User: The target is an Lrp/AsnC ligand binding domain-containing protein from Aestuariivita.

Target sequence: MTTCVFIQIRCKPGTTYKVAEDIALREIHSELYSTSGEYDLLMKLYIPEDQDVGKFINDELLGIPGIERSLTTITFKVF

Starting nanobody: EVQLVESGGGLVQAGGSLRLSCVASGILVENIALAWYRQPPGNERDWVATINRVKTRYADSVKGRFTVSRDNAKNTLYLQMNSLEPEDTATYYCWDFRNPIWGQGTLVTVSS

Predicted complex (target, then binder):
């Protein structure tokens, strides 16, 4: 079983496309979008059900300059 | 259609080595992030390692003993397992983050 996770990422001013580029090189996402509003990027990915989602995301994004904060939304069911 | 097929498992004595293979079709291993997971008998799957174009990461329990590599010509992901311990006994699976479907895996049994 897999968990679908959405992550909204707030970037330092002027860094959004560079942050997106760095995320894309990790290749762990299924979709990555720029967005309007409080956050700058929206990432969708699949994680195996048993994995610690917070640790996985933190470890994968570690070292990407420009990320100010992130908000992770864990989903439970697809309709 | 994307498929990942694991092989190379078997019975090995503690302290031994084994190399697992994950042959991909429908995608190129050089273009994707891939991971190894393992499921000990009667337990949930545990993360083992992840490789992408930026870095390779390992679970603390296998760091220094296991190595992931790619062979782009054979479209294959490898897991070299050294200094095997009985606790490494599990069914091993490769994982494609973009096509999150589990295969049948390959069983590794480490005897003491």
């Amino acid at each position: 079983m897999t968990t679908c996770v959405f992550i909204q990422i707030r970037c330092k001013p002027g860094t959004t496309y560079k942050v997106a580029e760095d995320i894309a090189l990790r290749e762990i996402h299924s979709e990555l979008y720029s967005t309007s509003g409080e956050y700058d990027l929206l990432m969708k990915l699949y994680i195996p059900e048993d994995q610690d989602v917070g640790k996985f995301i933190n470890d994968e994004l570690l070292g990407i300059p420009g990320i100010e904060r992130s908000l992770t939304t864990i989903t439970f069911k697809v309709f | 259609e994307v498929q990942l097929v694991e092989s190379g498992g078997g019975l090995v004595q503690a302290g031994g080595s084994l190399r697992l293979s994950c042959v991909a079709s429908g995608i190129l291993v050089e273009n994707i992030a891939l991971a190894w997971y393992r499921q000990p008998p009667g337990n949930e799957r545990d993360w083992v390692a992840t490789i992408n174009r930026v870095k390779t990461r390992y679970a603390d329990s296998v760091k220094g003993r296991f190595t992931v590599s790619r062979d782009n010509a054979k479209n294959t992901l490898y897991l070299q397992m050294n200094s095997l311990e009985p606790e490494d006994t599990a069914t091993y699976y490769c994982w494609d983050f973009r096509n999150p479907i589990w295969g049948q895996g390959t069983l590794v049994t480490v005897s003491s």

Expert: Every structure and every shift in binding described here is a prediction, not a measurement.

User: Numbering sequentially along each chain, what does R98K do in the binder's CDR3?

Expert: By the model, R98K leaves the design about as likely to bind, so it is not kept. Arg98 hydrogen-bonds to the backbone of the target's His29, whereas lysine only rests against that residue. Backbone hydrogen bonds to the target's Glu27 and Asp50 also disappear, at no evident cost.

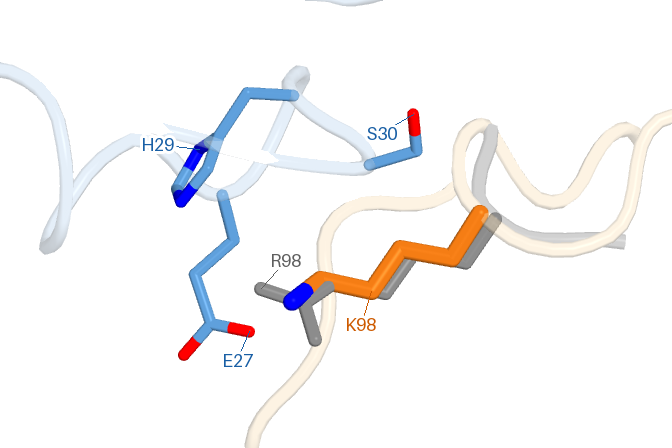
R98K beside the target's Glu27, His29 and Ser30, with the old side chain gray, the new one orange and target residues blue. Dashes in these pictures mark polar contacts in a single prediction; the text goes by what most predictions agree on, which may be fewer bonds.

User: What about F97Y, next door?

Expert: F97Y makes no real difference to predicted binding, and the starting design stays. Either ring lies against the target's Ile28 and Phe56, a hydrophobic patch suited to aromatic side chains. The added hydroxyl finds no hydrogen-bond partner on the target.

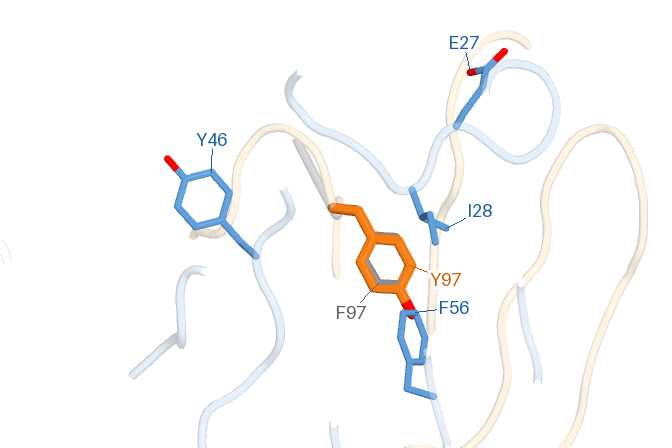
F97Y with the target's Glu27, Ile28, Tyr46 and Phe56.

User: How do N52V and R57P fare together in CDR2?

Expert: The pair is less likely to bind, by the model, and is dropped. The binder's Asn52 hydrogen-bonds to the target's Glu60 and Arg26 backbone, while Arg57 forms salt bridges with the target's Asp59 and Glu60. The variant cannot be placed reliably. Neither new side chain can supply those polar bonds, a plausible cause, though the two changes cannot be judged separately.

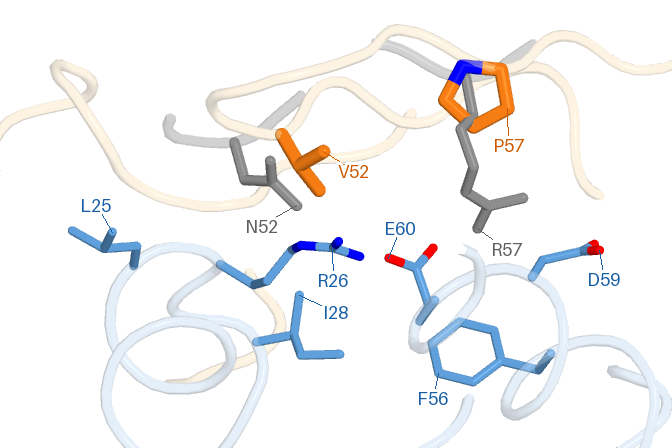
N52V and R57P near the target's Arg26, Asp59 and Glu60.

User: And R98Y?

Expert: With R98Y, the model finds binding less likely, so Arg98 stays. No dependable arrangement emerges to show what replaces its bond to the target's His29 backbone. Since lysine is tolerated, this site may prefer a flexible, positive side chain to a bulky ring.

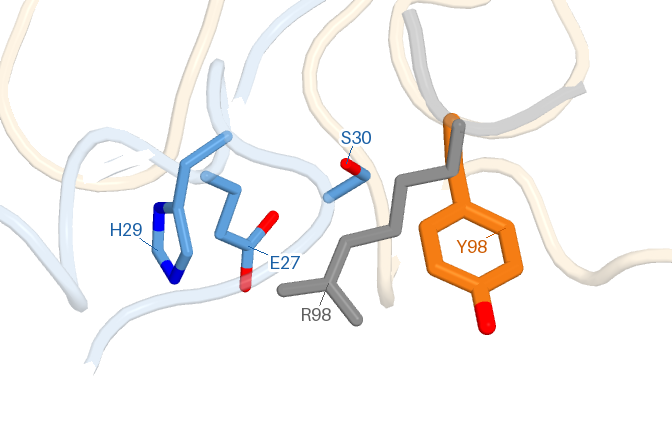
R98Y alongside the target's Glu27, His29 and Ser30.

User: What happens with I32S in CDR1?

Expert: The predicted chance of binding holds steady with I32S, which is not adopted. Both residues reach the target's Glu27 through their backbone, which probably explains why a small polar side chain can stand in for a hydrophobic one.

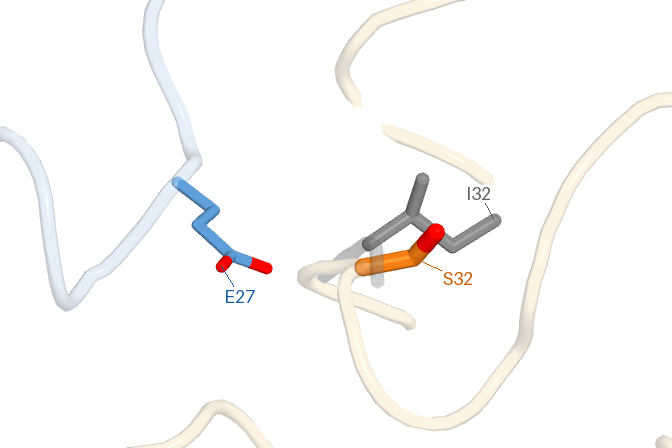
I32S next to the target's Glu27.

User: The next round combines A33G in CDR1 with R53K in CDR2. What comes of it?

Expert: This design is more likely to bind, by the model, and becomes the best design so far. Gly33 gives up alanine's packing against the target's Glu27 and Ile28, and bonds backbone to backbone with Glu27. Lys53 preserves arginine's salt bridge and packing with that glutamate, adds a backbone hydrogen bond to it, and also touches the target's Leu25. The binder's Ile32 loses its bond to Glu27.

Slimmer side chains may let both loops settle around the glutamate while still pairing its charge, but neither change can be credited alone.

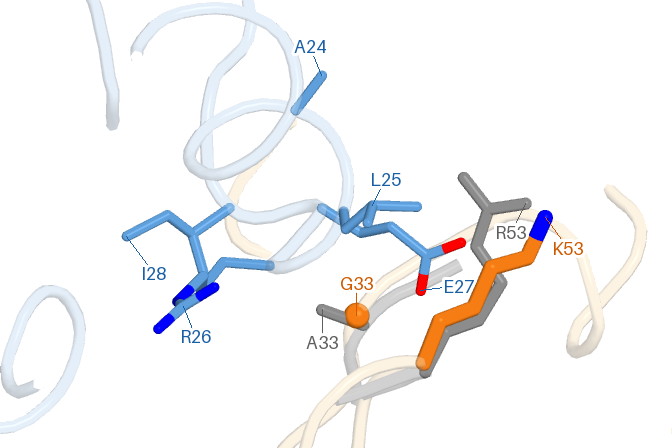
A33G and R53K along the target's stretch from Ala24 to Ile28.

User: With those two carried forward, what does F97Y do?

Expert: F97Y is neither more nor less likely to bind in the model, so Phe97 remains. Both residues contact the target's Ile28 and Phe56 and share a main-chain hydrogen bond with its Tyr46. None of that needs a hydroxyl.

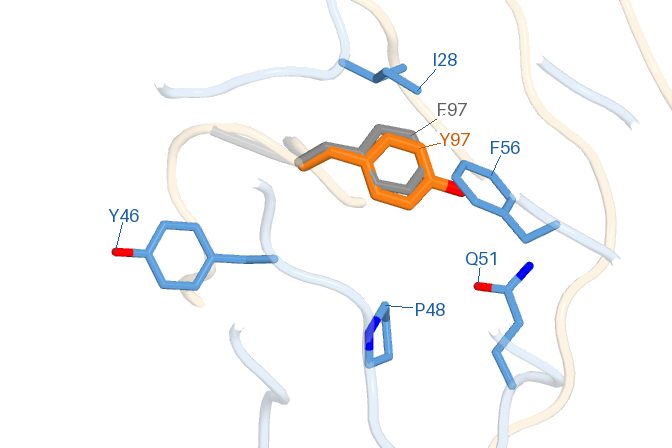
F97Y among the target's Ile28, Tyr46, Pro48, Gln51 and Phe56.

User: How does V54P turn out in CDR2?

Expert: V54P lowers the modelled likelihood of binding and is discarded. Val54 sits against the target's Leu25 and Arg26, but the proline variant's position is too uncertain to read contacts from. Proline restricts the backbone and removes its amide hydrogen, either of which could upset this loop.

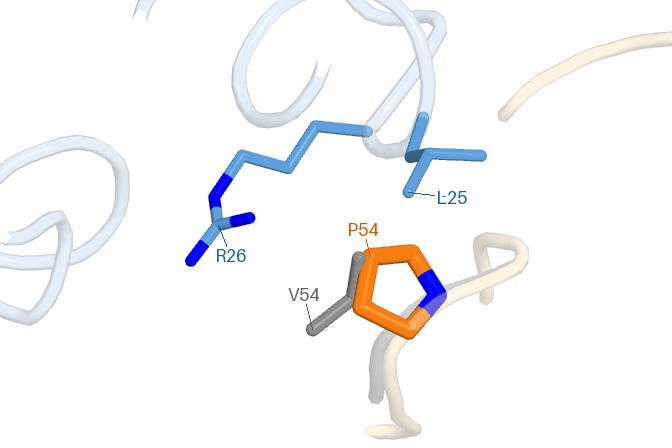
V54P by the target's Leu25 and Arg26.

User: And V54S at the same position?

Expert: V54S comes out about level with the best design so far in predicted binding, and valine stays. Serine still touches the target's Leu25 and Arg26 and hydrogen-bonds to both, reaching Leu25 backbone to backbone. Hydrogen bonds elsewhere to the target's Glu27, Gln51 and Glu60 are lost, perhaps cancelling the gain.

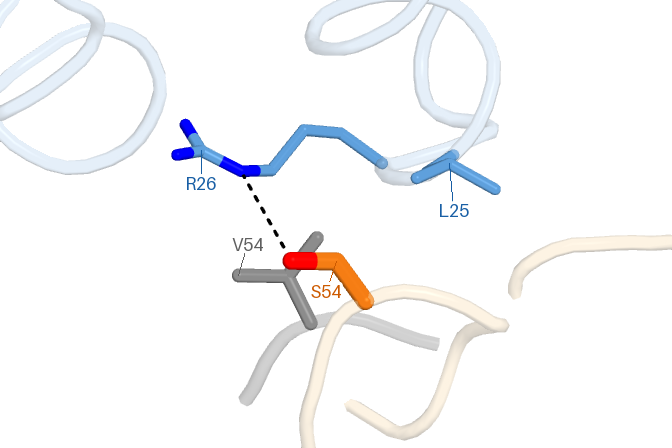
V54S with the target's Leu25 and Arg26.

User: What does N31D do in CDR1?

Expert: The model sees essentially the same chance of binding with N31D, so it is set aside. Asparagine and aspartate both only graze the target's Glu27, probably too lightly for the new negative charge to matter.

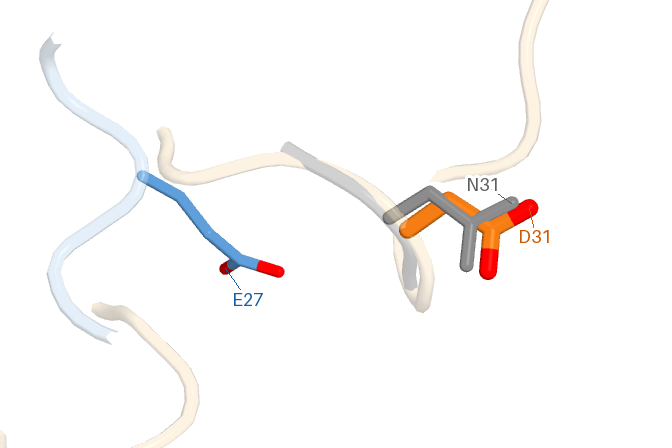
N31D near the target's Glu27.

User: Back in CDR2, what about V54M?

Expert: V54M is about as likely to bind, by the model, and is not retained. Methionine keeps valine's contacts with the target's Leu25 and Arg26 and adds a main-chain bond to Leu25, while hydrogen bonds to the target's Gln51, Asp59 and Glu60 drop away. With valine, serine and methionine all accepted, proline's difficulty seems to lie in the backbone.

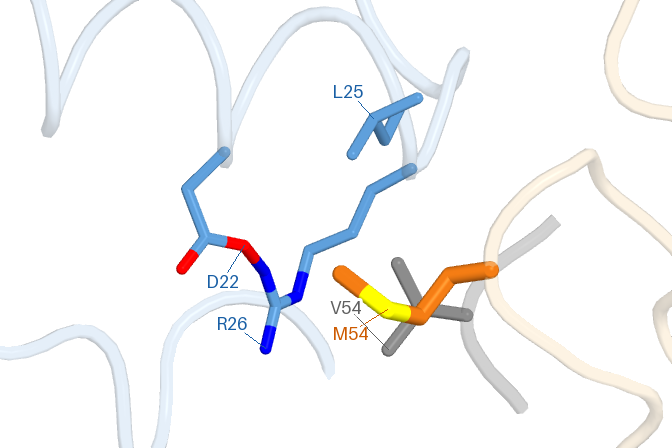
V54M beside the target's Asp22, Leu25 and Arg26.

User: What is the result of P100G in CDR3?

Expert: P100G makes binding more likely in the model and joins A33G and R53K in the best design so far. Proline rests on the target's Thr2 and Tyr46, which glycine hardly reaches. However, the binder's Trp95 now meets the target's Ile47, and Arg98 gains a backbone hydrogen bond to the target's Ser30.

A more flexible loop may seat these neighbours better, apparently outweighing lost packing on the target's Asp50 and lost hydrogen bonds to its Gln51 and Glu60.

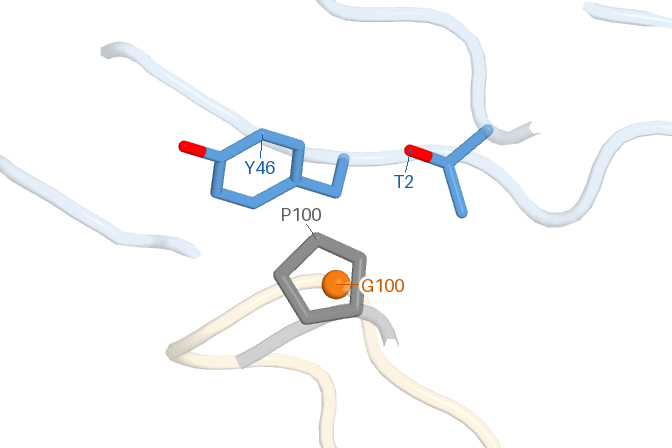
P100G with the target's Thr2 and Tyr46.

User: On that design, how does R57H do in CDR2?

Expert: Predicted binding is much the same with R57H, and arginine is retained. Its salt bridge to the target's Glu60 disappears, and histidine makes no lasting contact, while the binder's Glu44 regains packing on the target's Asp50. That bridge appears dispensable in this design.

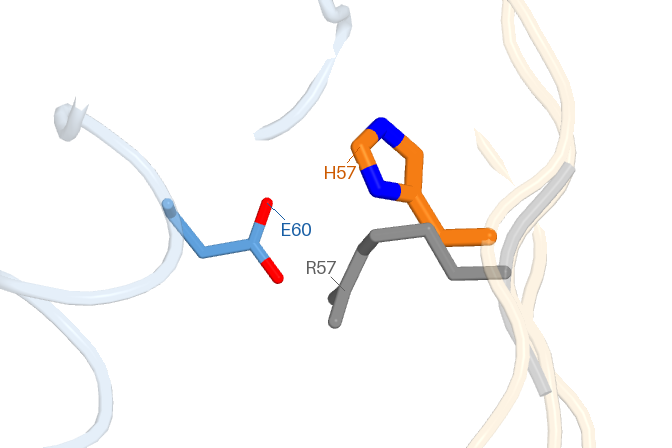
R57H near the target's Glu60.

User: What about N52H with K53L, in the same loop?

Expert: Together they leave the design less likely to bind, by the model, and neither is kept. His52 retains the bond to the target's Arg26 backbone but loses asparagine's packing on Glu27. Leu53 still touches the target's Glu27, but loses the salt bridge and both contacts with its Leu25. Removing the glutamate's charge partner is a reasonable explanation, although histidine may contribute.

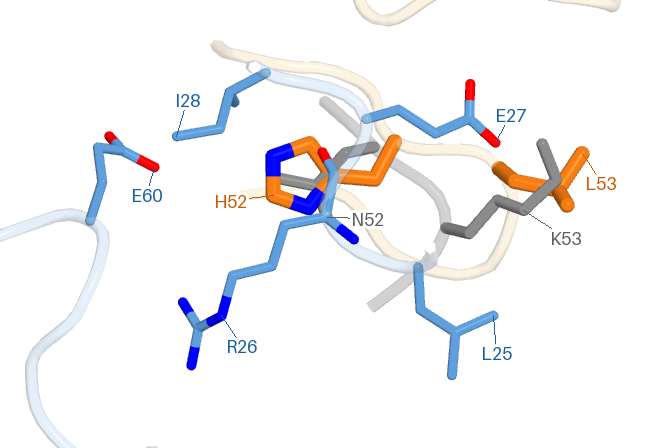
N52H and K53L among the target's Leu25, Arg26, Glu27, Ile28 and Glu60.

User: How does G33Q fare in CDR1?

Expert: Binding becomes less likely with G33Q, according to the model, so glycine stays. Glutamine keeps the main-chain bond to the target's Glu27, packs against it and adds a hydrogen bond to the target's Glu60. Yet the binder's Lys53 lets go of the target's Leu25, and Phe97 leaves the target's Ile28. Bulk here seems to gain local contacts by displacing others.

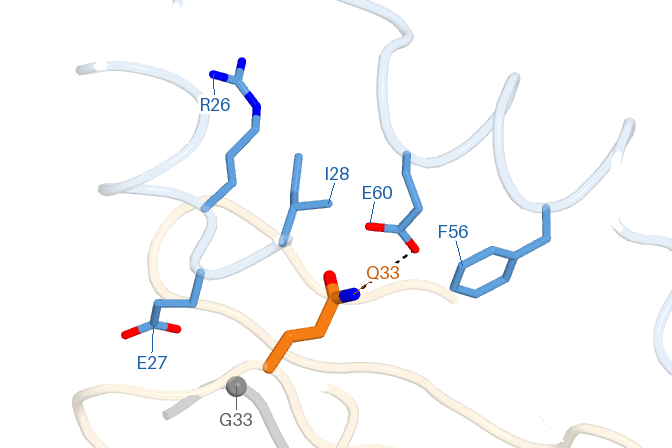
G33Q with the target's Arg26, Glu27, Ile28, Phe56 and Glu60.

User: And E30L, also in CDR1?

Expert: E30L has no clear effect on the modelled chance of binding and is left out. Either side chain merely brushes the target's Glu27, so there is probably little charge repulsion to relieve and little surface for leucine to cover.

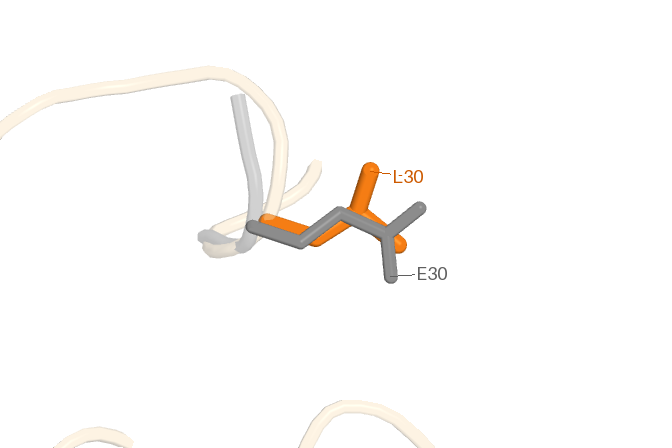
E30L, with no target residue close enough to be drawn.

User: What does F97L do in CDR3?

Expert: By the model, F97L is roughly as likely to bind, and Phe97 stays. The ring's packing against the target's Ile28 and Phe56 gives way to faint contacts with its Glu27, Ile28, Tyr46 and Glu60. The contacts do not explain why this loss costs so little.

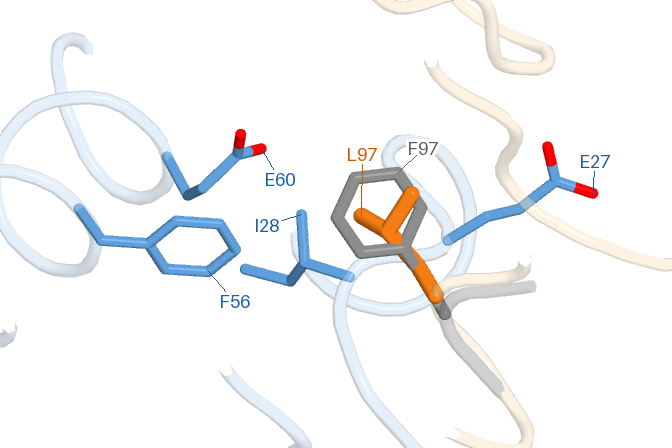
F97L near the target's Glu27, Ile28, Phe56 and Glu60.

User: And F97Y, now that Gly100 is in the loop?

Expert: F97Y again leaves predicted binding where it is and is not taken up. Tyrosine covers the target's Ile28 and Phe56 as phenylalanine does, so the altered loop apparently offers its hydroxyl no new role.

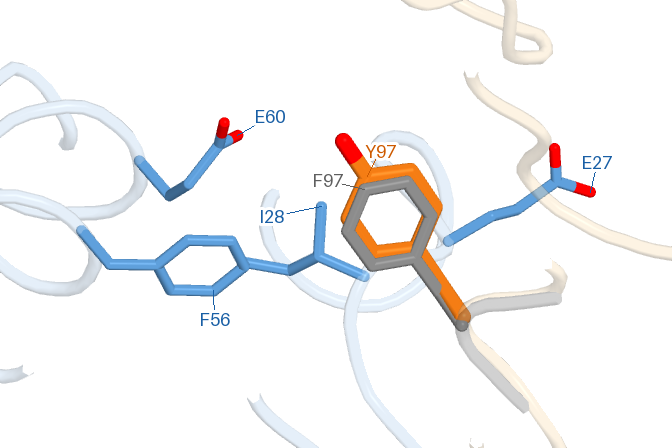
F97Y beside the target's Glu27, Ile28, Phe56 and Glu60.

User: What happens with K55G in CDR2?

Expert: The K55G design is more likely to bind, by the model, and becomes the best design so far. Neither lysine nor glycine holds a steady target contact here, but the neighbouring Val54 gains a main-chain hydrogen bond with the target's Leu25. Glycine allows backbone angles that other residues disfavor, which may help the loop lie along this helical part of the target. The bond alone is probably not the whole reason, since V54S and V54M also form it without a net gain.

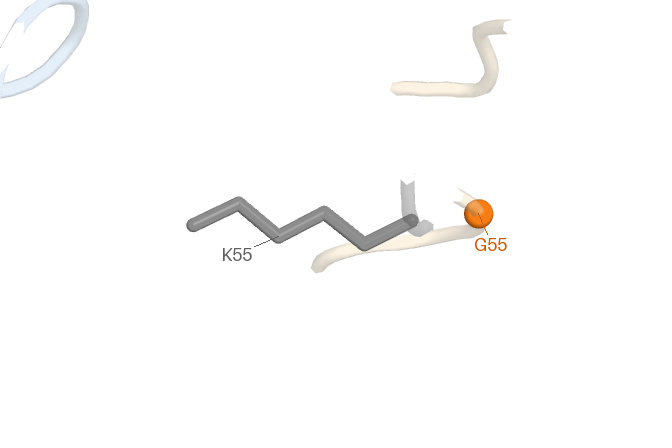
K55G, with no target residue near enough to be shown.

User: Which design is best overall?

Expert: The one carrying A33G, R53K, K55G and P100G. By the model, it is far more likely to bind than the starting nanobody, and its interface is predicted with confidence.

Final sequence: EVQLVESGGGLVQAGGSLRLSCVASGILVENIGLAWYRQPPGNERDWVATINKVGTRYADSVKGRFTVSRDNAKNTLYLQMNSLEPEDTATYYCWDFRNGIWGQGTLVTVSS

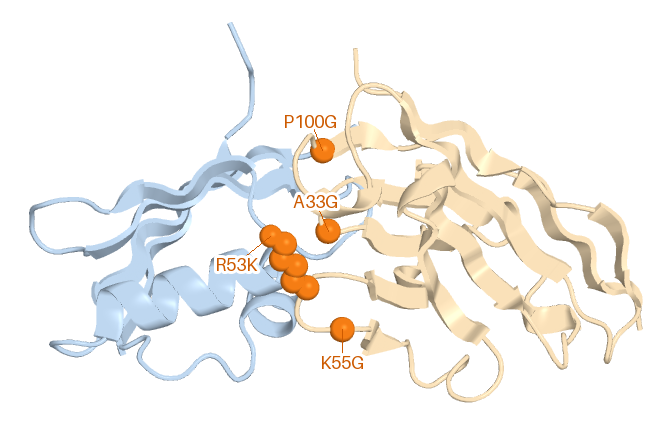
The whole final complex, with the target pale blue, the binder pale orange and side chains that differ from the start as orange spheres.

User: What does this target want from a binder?

Expert: The predictions favor a CDR2 that follows the target's Leu25, Arg26 and Glu27. The binder's Asn52 offers a compact hydrogen-bonding side chain, Lys53 a positive partner for the glutamate, and position 54 packing and a backbone bond, with valine, serine or methionine all tolerated. Arg57 pairs with the target's Glu60, though histidine does about as well.

In CDR3, the favored design lays the aromatic Trp95 against the target's Thr2, Tyr46, Ile47 and Pro48. Position 97, by the target's Ile28 and Phe56, accepts phenylalanine, tyrosine or leucine, and position 98 accepts arginine or lysine. The framework's Tyr37, Glu44, Arg45 and Trp102 cover the target's Pro48, Asp50 and Gln51, although no round tests these four or Trp95.

The predictions also favor glycine at binder positions 55 and 100, and at 33 alongside Lys53, apparently because it helps neighbours fit. They disfavor glutamine at 33, proline at 54, tyrosine at 98, and the pairs N52V with R57P and N52H with K53L, both of which remove a positive partner for the target's acidic residues.